# Fitting a minibinder to a DUF3168 domain

An exposed protein surface that mixes oily and charged side chains poses a chemical dilemma. Covering the hydrophobic groups releases ordered water, but covering their charged neighbours strips away solvation that a partner must replace. The target here, a DUF3168 domain-containing protein from Lacrimispora, presents such a surface across its strands and loops. All structures and binding changes below are computational predictions, not observations.

Target sequence: MDIETLIKTTLDIPVIDLSEPLLFPCATWYKSMEDTELSGNGKETEASETYEIDIWCQERELASSYASSLKQAIALLTYCTASQIMISYDNNGKVWRANLNFKYIKEE

Starting 84-residue binder: GNSREIMIIKKGNLRFEVIPVILVVDGEYNSMVLVRAFYRDDDGSKWQRVKDFFAKVDDNDNYTEDDIRDEIDEAIEEIKEMLN

This is the structural model for those sequences.
Amino acid sequence: MDIETLIKTTLDIPVIDLSEPLLFPCATWYKSMEDTELSGNGKETEASETYEIDIWCQERELASSYASSLKQAIALLTYCTASQIMISYDNNGKVWRANLNFKYIKEE
Amino acid sequence: GNSREIMIIKKGNLRFEVIPVILVVDGEYNSMVLVRAFYRDDDGSKWQRVKDFFAKVDDNDNYTEDDIRDEIDEAIEEIKEMLN
């Protein structure tokens, strides 16, 4: 799944690699490794990928707006679960973070 | 994307993913880790996200579990209260 292109086509903000200094507003993402290594049972597939996307903004309403737009874009994708949004403020970083997470289920 | 390795800390039924980040605040670099905590009831259960938090580190290119142990221990206690 090409998550960077999804973010870039949905939001007009930079997508920054997590190894780089983050400037606001921006989006970062990574793929969680836990789901790709689990043995399947009746409720979980071995091919699923979990994506974590963070939107970093100095303003809460801007973070919320970007998250809603991205959630709508993810909802249109085939093989994706509904995304979950959590919004929080980090007192040390003085920044709002909107986290989106969802699973992508590969069928190939 | 993320070109750095994610640190994994396991404590019984808890699993922490630790991601180094650098935030630019007021023109200054702030080295931190973003910590995502997961819980499961047993080895057959699916991991569930239970908590996110940040911890400051002096150097997120060269940090250890000990550098964030107080934050991890505090998170464990908070999660135990949530689950009970």
């Amino acid at each position: 799944m090409d998550i960077e292109t999804l973010i870039k086509t949905t939001l007009d903000i930079p997508v920054i690699d997590l190894s780089e200094p983050l400037l606001f507003p921006c989006a970062t993402w990574y793929k969680s490794m836990e789901d790709t290594e689990l043995s399947g049972n009746g409720k979980e597939t071995e091919a699923s990928e979990t994506y974590e996307i963070d939107i970093w903004c100095q303003e809460r309403e801007l973070a919320s707006s970007y998250a809603s737009s991205l959630k709508q874009a993810i909802a249109l994708l085939t093989y994706c679960t509904a995304s979950q949004i959590m919004i929080s403020y980090d007192n040390n970083g003085k920044v709002w973070r909107a986290n989106l997470n969802f699973k992508y289920i590969k069928e190939e | 994307g993320n070109s750095r390795e994610i640190m994994i800390i396991k404590k019984g039924n808890l699993r922490f993913e630790v991601i180094p980040v650098i935030l630019v605040v007021d023109g200054e670099y702030n080295s931190m880790v973003l910590v995502r905590a997961f819980y499961r009831d047993d080895d057959g259960s699916k991991w569930q996200r239970v908590k996110d938090f940040f911890a400051k580190v002096d150097d997120n290119d060269n940090y250890t579990e000990d550098d964030i142990r107080d934050e991890i221990d505090e998170a464990i206690e908070e999660i135990k209260e949530m689950l009970n």

The binder's second strand forms backbone hydrogen bonds with the target's Leu22, while its third and fourth strands face the target's Tyr30, Trp56 and Arg97. Each design adds mutations to the current lead, initially the starting binder. Mutations and numbered positions always refer to the binder.

## The second strand and the sheet face

Computed against the starting binder, L23E with R36K is strongly negative for binding, and no reliable complex emerges. The binder's Leu23 lies against the target's Leu22, Phe24 and Trp56, probably a poor setting for a carboxylate. Its Arg36 hydrogen-bonds to the target's Tyr30 and pairs with Glu52 and Asp54, a network lysine may not reproduce. Either mutation could be responsible.

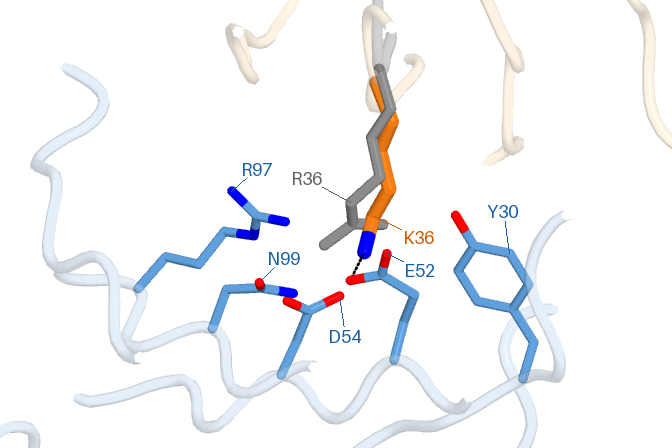
R36K near the target's Tyr30, Glu52, Asp54 and Arg97, with the old side chain gray, the new one orange and target residues blue. Only one of the repeated predictions is pictured each time, with dashes for its possible hydrogen bonds; only those that persist from model to model count as bonds in the text.

Grafting V25I and F54L onto the starting binder improves its predicted grip. The binder's Ile25 keeps contact with the target's Gly93 but loses Lys94. Its Leu54 still touches the target's Trp56 and Asp90 and adds backbone hydrogen bonds to Asp90 and Asn92, perhaps because a smaller side chain lets the chains settle closer. This design becomes the current lead.

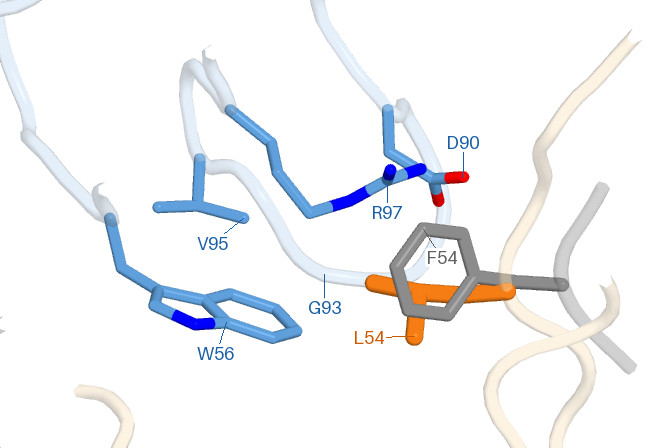
F54L beside the target's Trp56, Asp90 and Gly93.

The combination of L23T, K51H and K56P probably brings a gain in predicted affinity. The binder's Thr23 retains only the target's Phe24, His51 makes no lasting contact, and Pro56 rests on the target's Asn92, which lysine only grazed. The binder shifts, giving up contacts near its N-terminus while its Ile19 and Val21 reach the target's Leu18 and its Ile25 reaches Phe24. This hydrophobic packing may explain the gain, and all three mutations join the current lead.

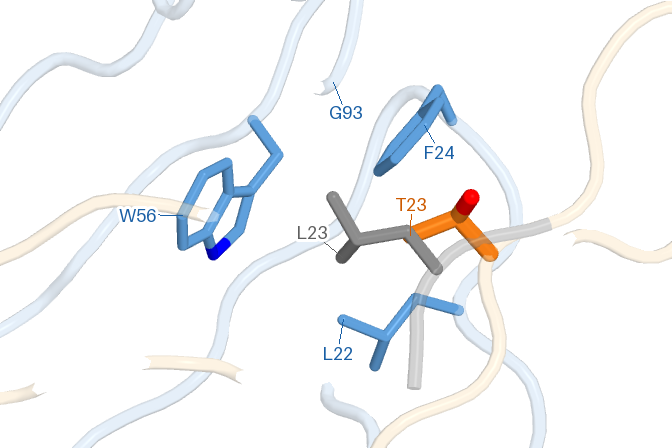
L23T with the target's Leu22, Phe24 and Trp56.

## Around the target's Leu18 and Asp90

Predicted affinity after V21A, A37V and L54F stands far below that of the current lead. The binder's Ala21 no longer reaches the target's Leu18, and position 37 stays out of the interface. Its Phe54 keeps all of leucine's contacts, so the lost Leu18 packing is the visible suspect, although strain within the binder could contribute.

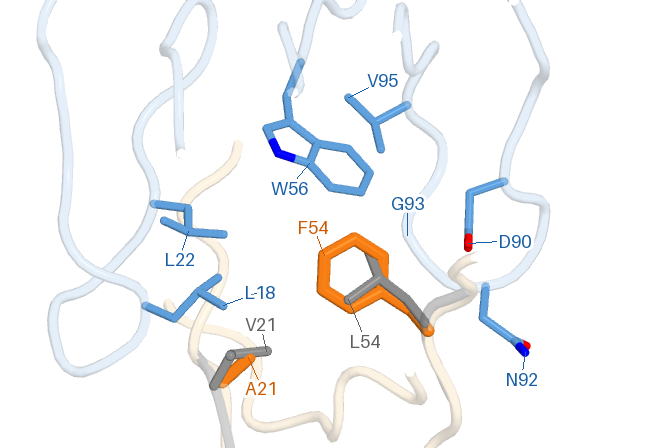
L54F and V21A with the target's Leu18, Trp56, Asp90 and Asn92.

The bottom line on L34K with K46I is much poorer predicted binding, with no trustworthy placement of the binder. Position 34 trades a leucine that touches the target's Leu18 for a charge, while position 46 loses the amine that hydrogen-bonds to the backbone of the target's Glu34. Both are plausible costs.

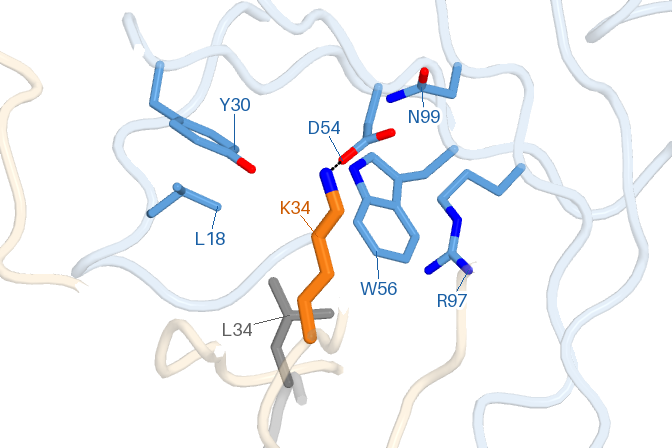
L34K among the target's Leu18, Trp56 and Arg97.

Computed against the current lead, P20R, V24Q and L54V are strongly negative for binding. Position 20 still only brushes the target's Leu18, and the binder's Gln24 preserves valine's contacts. Its Val54, however, keeps only packing with the target's Asp90, losing Trp56, Gly93 and the backbone hydrogen bonds. The binder moves, and its positions 21 and 34 leave Leu18. A short, beta-branched side chain may fit position 54 poorly.

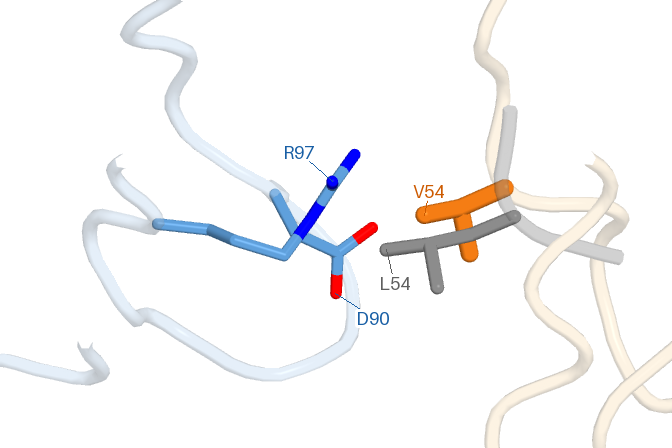
L54V near the target's Asp90 and Arg97, with the old binder laid onto the new pose.

Adding L34A and D52E greatly loosens the modelled grip. The binder's Ala34 loses the target's Leu18 and merely skims Arg97, and the binder shifts. Its Glu52, like the aspartate it replaces, pairs with the target's Arg97 while lying near the like-charged Asp54. With those charge contacts unchanged, lost bulk at position 34 is the simpler explanation.

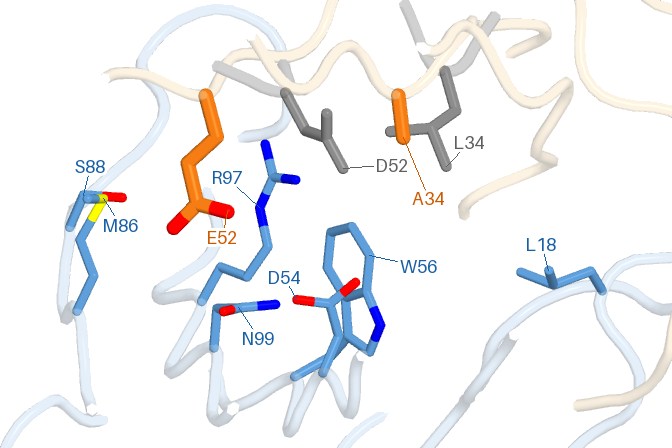
D52E and L34A with the target's Leu18, Asp54, Trp56 and Arg97.

Together, I19M, I25N and Y29V probably cause a large loss in predicted affinity. The binder's Met19 still meets the target's Leu18, but its Val29 loses Pro21. Its Asn25 stays against the target's Phe24 and adds hydrogen bonds to Gln58 and the backbone of Gly93 and Lys94. Such bonds replace ones to water, so they may not repay the loss of hydrophobic surface.

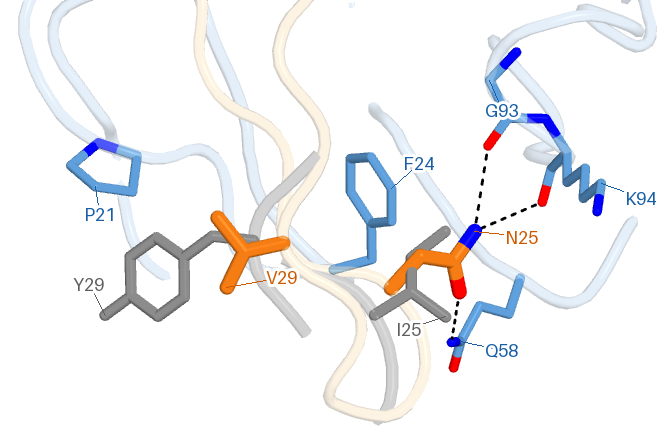
I25N and Y29V with the target's Pro21, Phe24, Gln58, Gly93 and Lys94.

Predicted affinity after N2R and V21L stands below that of the current lead. Position 2 has no stable contact before or after. The binder's Leu21, though larger than valine, only grazes the target's Leu18 and Leu22, and its Leu34 also loses Leu18. Shape appears to matter at position 21 as well as hydrophobicity.

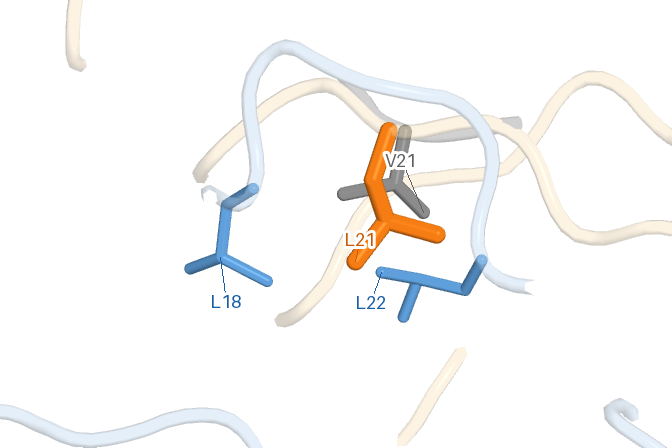
V21L beside the target's Leu18 and Leu22.

## The fourth strand and its neighbours

For P20V, K46R and D52E, the verdict is much poorer predicted binding, with no dependable complex. The design removes a proline at the fringe of the target's Leu18, alters the hydrogen-bond donor to its Glu34 backbone, and lengthens the acid between its Asp54 and Arg97. D52E has now accompanied a large loss twice, though never alone.

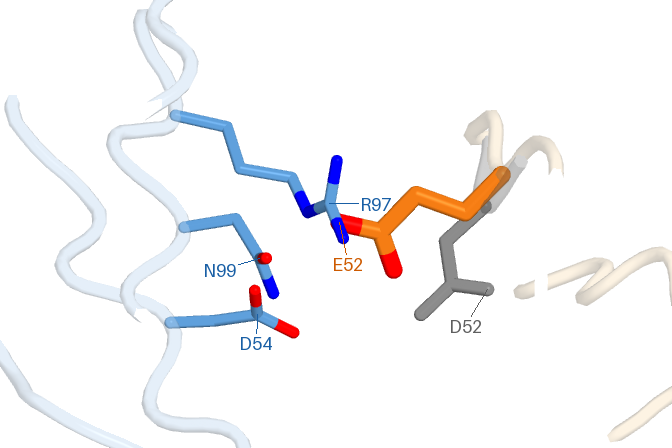
D52E near the target's Asp54, Arg97 and Asn99, with the variant laid onto the earlier design's pose.

Computed against the current lead, L34M, L54N and E71L are strongly negative for binding. The binder's Met34 exchanges the target's Leu18 for Trp56 and Arg97, and its helix residue Leu71 loses glutamate's faint contact with Asn92. Its Asn54 only skims the target's Tyr89, Asp90 and Arg97, without the backbone hydrogen bonds. The binder shifts, much as it does in the design carrying L54V.

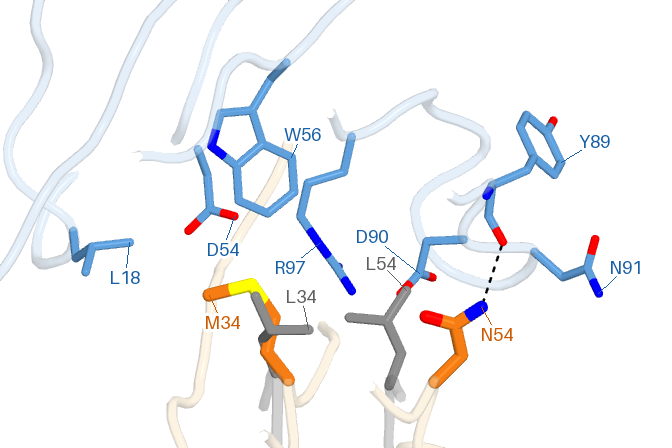
L54N and L34M with the target's Leu18, Trp56, Asp90 and Arg97, the old binder laid onto the new pose.

Grafting R49E and L54F onto the current lead sharply weakens its predicted grip and leaves its placement uncertain. The binder's Arg49 pairs with the target's Glu52 and hydrogen-bonds to Asn99, so glutamate would turn attraction into repulsion. Phenylalanine at position 54 is accommodated in the starting binder but may suit the lead's geometry less well.

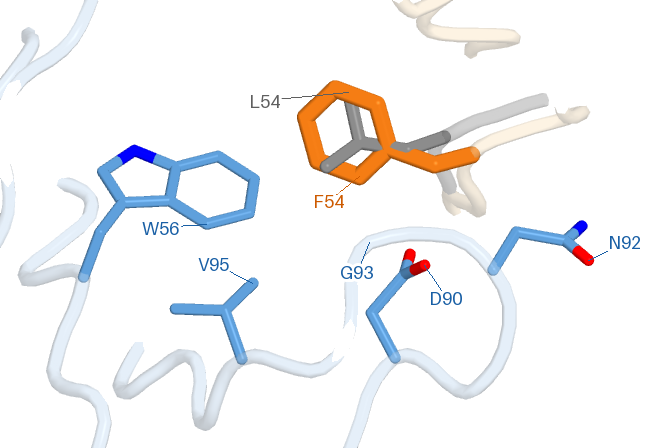
L54F near the target's Trp56, Asp90 and Asn92, with the variant laid onto the earlier design's pose.

V24A, R49A and F53H probably make no real difference to predicted affinity, and the current lead stays. The binder's Ala24 loses the target's Leu23 but keeps its backbone bond to Leu22, and His53, like phenylalanine, hardly touches Asp90. Its Ala49 gives up the salt bridge to the target's Glu52 and the bond to Asn99, but also removes a positive charge near Arg97. The arginine seems dispensable, although a new salt bridge from the binder's Lys46 to the target's Asp35 may compensate.

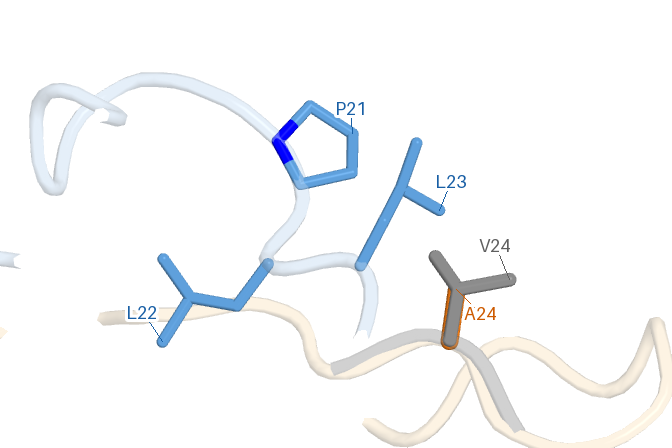
V24A beside the target's Pro21, Leu22 and Leu23.

## The target's Tyr30, Trp56 and Pro21 loop

Predicted affinity after G1W and R36V stands far below that of the current lead. The binder's Trp1 gains only a glancing contact with the target's Asp17. In the lead, the binder's Arg36 lies against the target's Tyr30 without its original salt bridges; valine scarcely reaches that ring, and the binder shifts. Side-chain length may be what counts here.

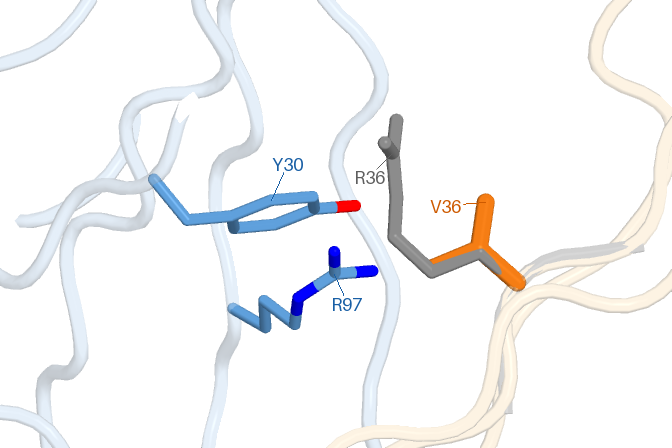
R36V near the target's Tyr30 and Arg97, with the old binder laid onto the new pose.

The net result of G1S, I22E and R49E is poorer predicted binding. Position 1 remains clear of the target, and the binder's Glu22 keeps isoleucine's contact with the target's Pro21 and its backbone bond to Leu22. The binder's Glu49 now sits near the target's Glu52. Since alanine is tolerated at position 49, repulsion is a likelier cause than the missing salt bridge.

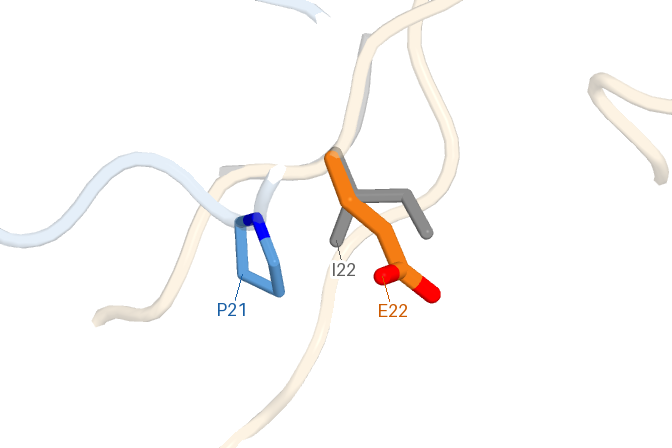
I22E beside the target's Pro21.

Computed against the current lead, R4Y, V24S and A55V are strongly negative for binding. The binder's Tyr4 loses a marginal contact with the target's Ser19, Val55 still just brushes Asn92, and Leu54 leaves Gly93. Its Ser24 loses the target's Leu23 but keeps the backbone bond, just as the tolerated alanine does. These contacts do not explain so large a drop.

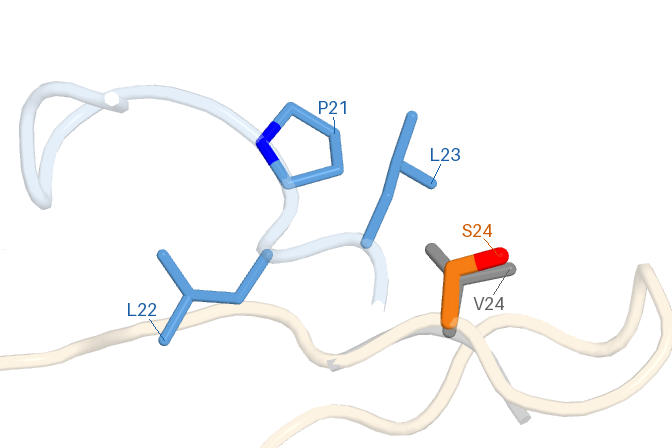
V24S with the target's Pro21, Leu22 and Leu23.

Adding N2K and L54N greatly loosens the predicted grip. Position 2 again makes no lasting contact, which points to position 54. Asparagine hydrogen-bonds to the target's Asp90 but loses leucine's packing and the bond to Asn92. The binder shifts, withdrawing its Val21 and Leu34 from the target's Leu18 and its Met32 from Asn92. Leucine apparently helps to seat the whole sheet.

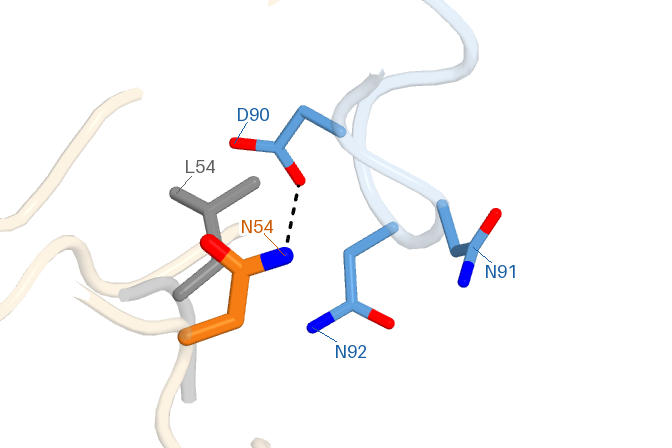
L54N with the target's Asp90, Asn91 and Asn92, the old binder laid onto the new pose.

L34F, R49M and D52A together probably give a gain in predicted affinity. The binder's Phe34 spans the target's Leu18 and Trp56, and its Met49 lies against Tyr30 and Glu52. Its Ala52 gives up the salt bridge to the target's Arg97, escapes repulsion from Asp54 and touches Trp56. The binder's Phe38 also reaches Tyr30, although its Leu54 loses packing with Trp56 and Asp90 and its Tyr29 leaves Pro21. Hydrophobic cover seems to outweigh ion pairs that each carry a nearby repulsion. All three mutations enter the current lead.

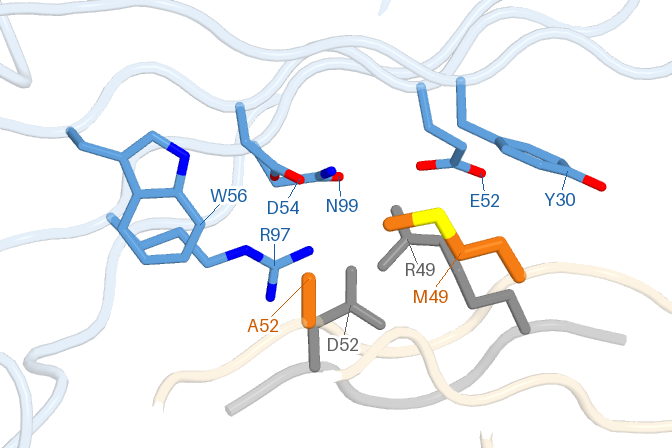
R49M and D52A among the target's Tyr30, Glu52, Asp54, Trp56 and Arg97.

Predicted affinity after I22E and T23L stands about level with that of the current lead, which is retained. The binder's Glu22 keeps the target's Pro21 and the backbone bond to Leu22, while the binder's Leu23 touches the target's Leu22 and Phe24, as threonine does. Both positions appear to allow some variety.

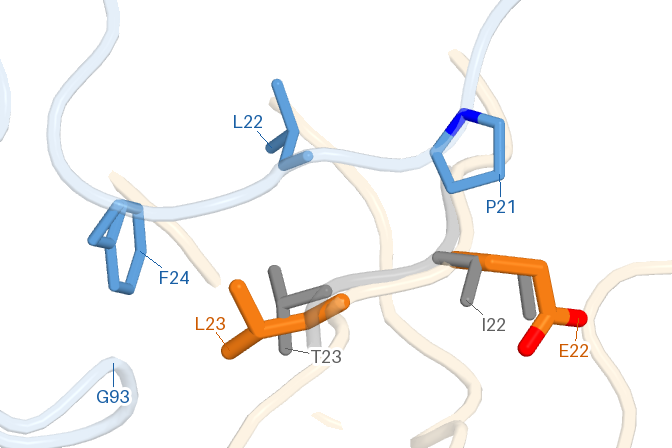
T23L and I22E with the target's Pro21, Leu22 and Phe24.

## What the target wants

The best design carries L23T, V25I, L34F, R49M, K51H, D52A, F54L and K56P. It is predicted to bind far better than the starting binder, through a confidently modelled interface.

Final sequence: GNSREIMIIKKGNLRFEVIPVITVIDGEYNSMVFVRAFYRDDDGSKWQMVHAFLAPVDDNDNYTEDDIRDEIDEAIEEIKEMLN

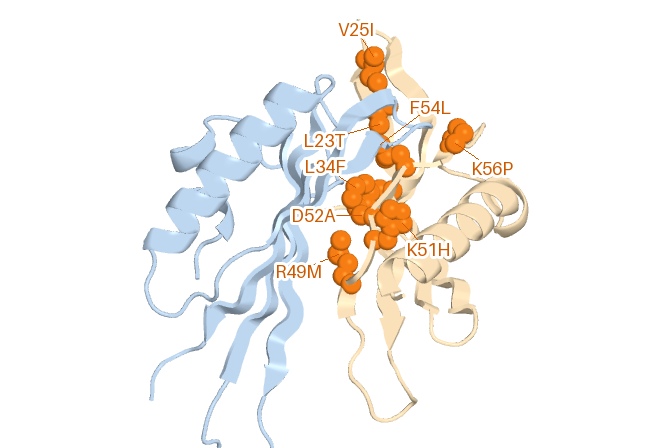
The final complex, with the target pale blue, the binder pale orange and side chains that differ from the start as orange spheres.

The predictions favor a binder held by backbone hydrogen bonds at two sites: positions 22 and 24 to the target's Leu22, and position 54 to its Asp90 and Asn92. Leucine is the best-supported choice at 54, with proline at 56 resting on Asn92.

Between these sites, they favor close hydrophobic cover. The binder's Ile19, Val21 and Phe34 surround the target's Leu18, its Thr23 and Ile25 meet Phe24, and its Phe34 and Ala52 touch Trp56. The target's Tyr30 is covered by the binder's long Arg36 and Met49 and its aromatic Phe38. The target's acids appear to need no salt bridges, and its Arg97 takes a hydrogen bond from the binder's His51.

Because mutations come in groups, the cautions are inferences. The predictions disfavor glutamate at 49 or 52, a small or charged residue at 34, a short one at 36, alanine or leucine at 21, and valine, asparagine or a return to phenylalanine at 54. Extra polar contacts are not expected to help when they cost hydrophobic fit.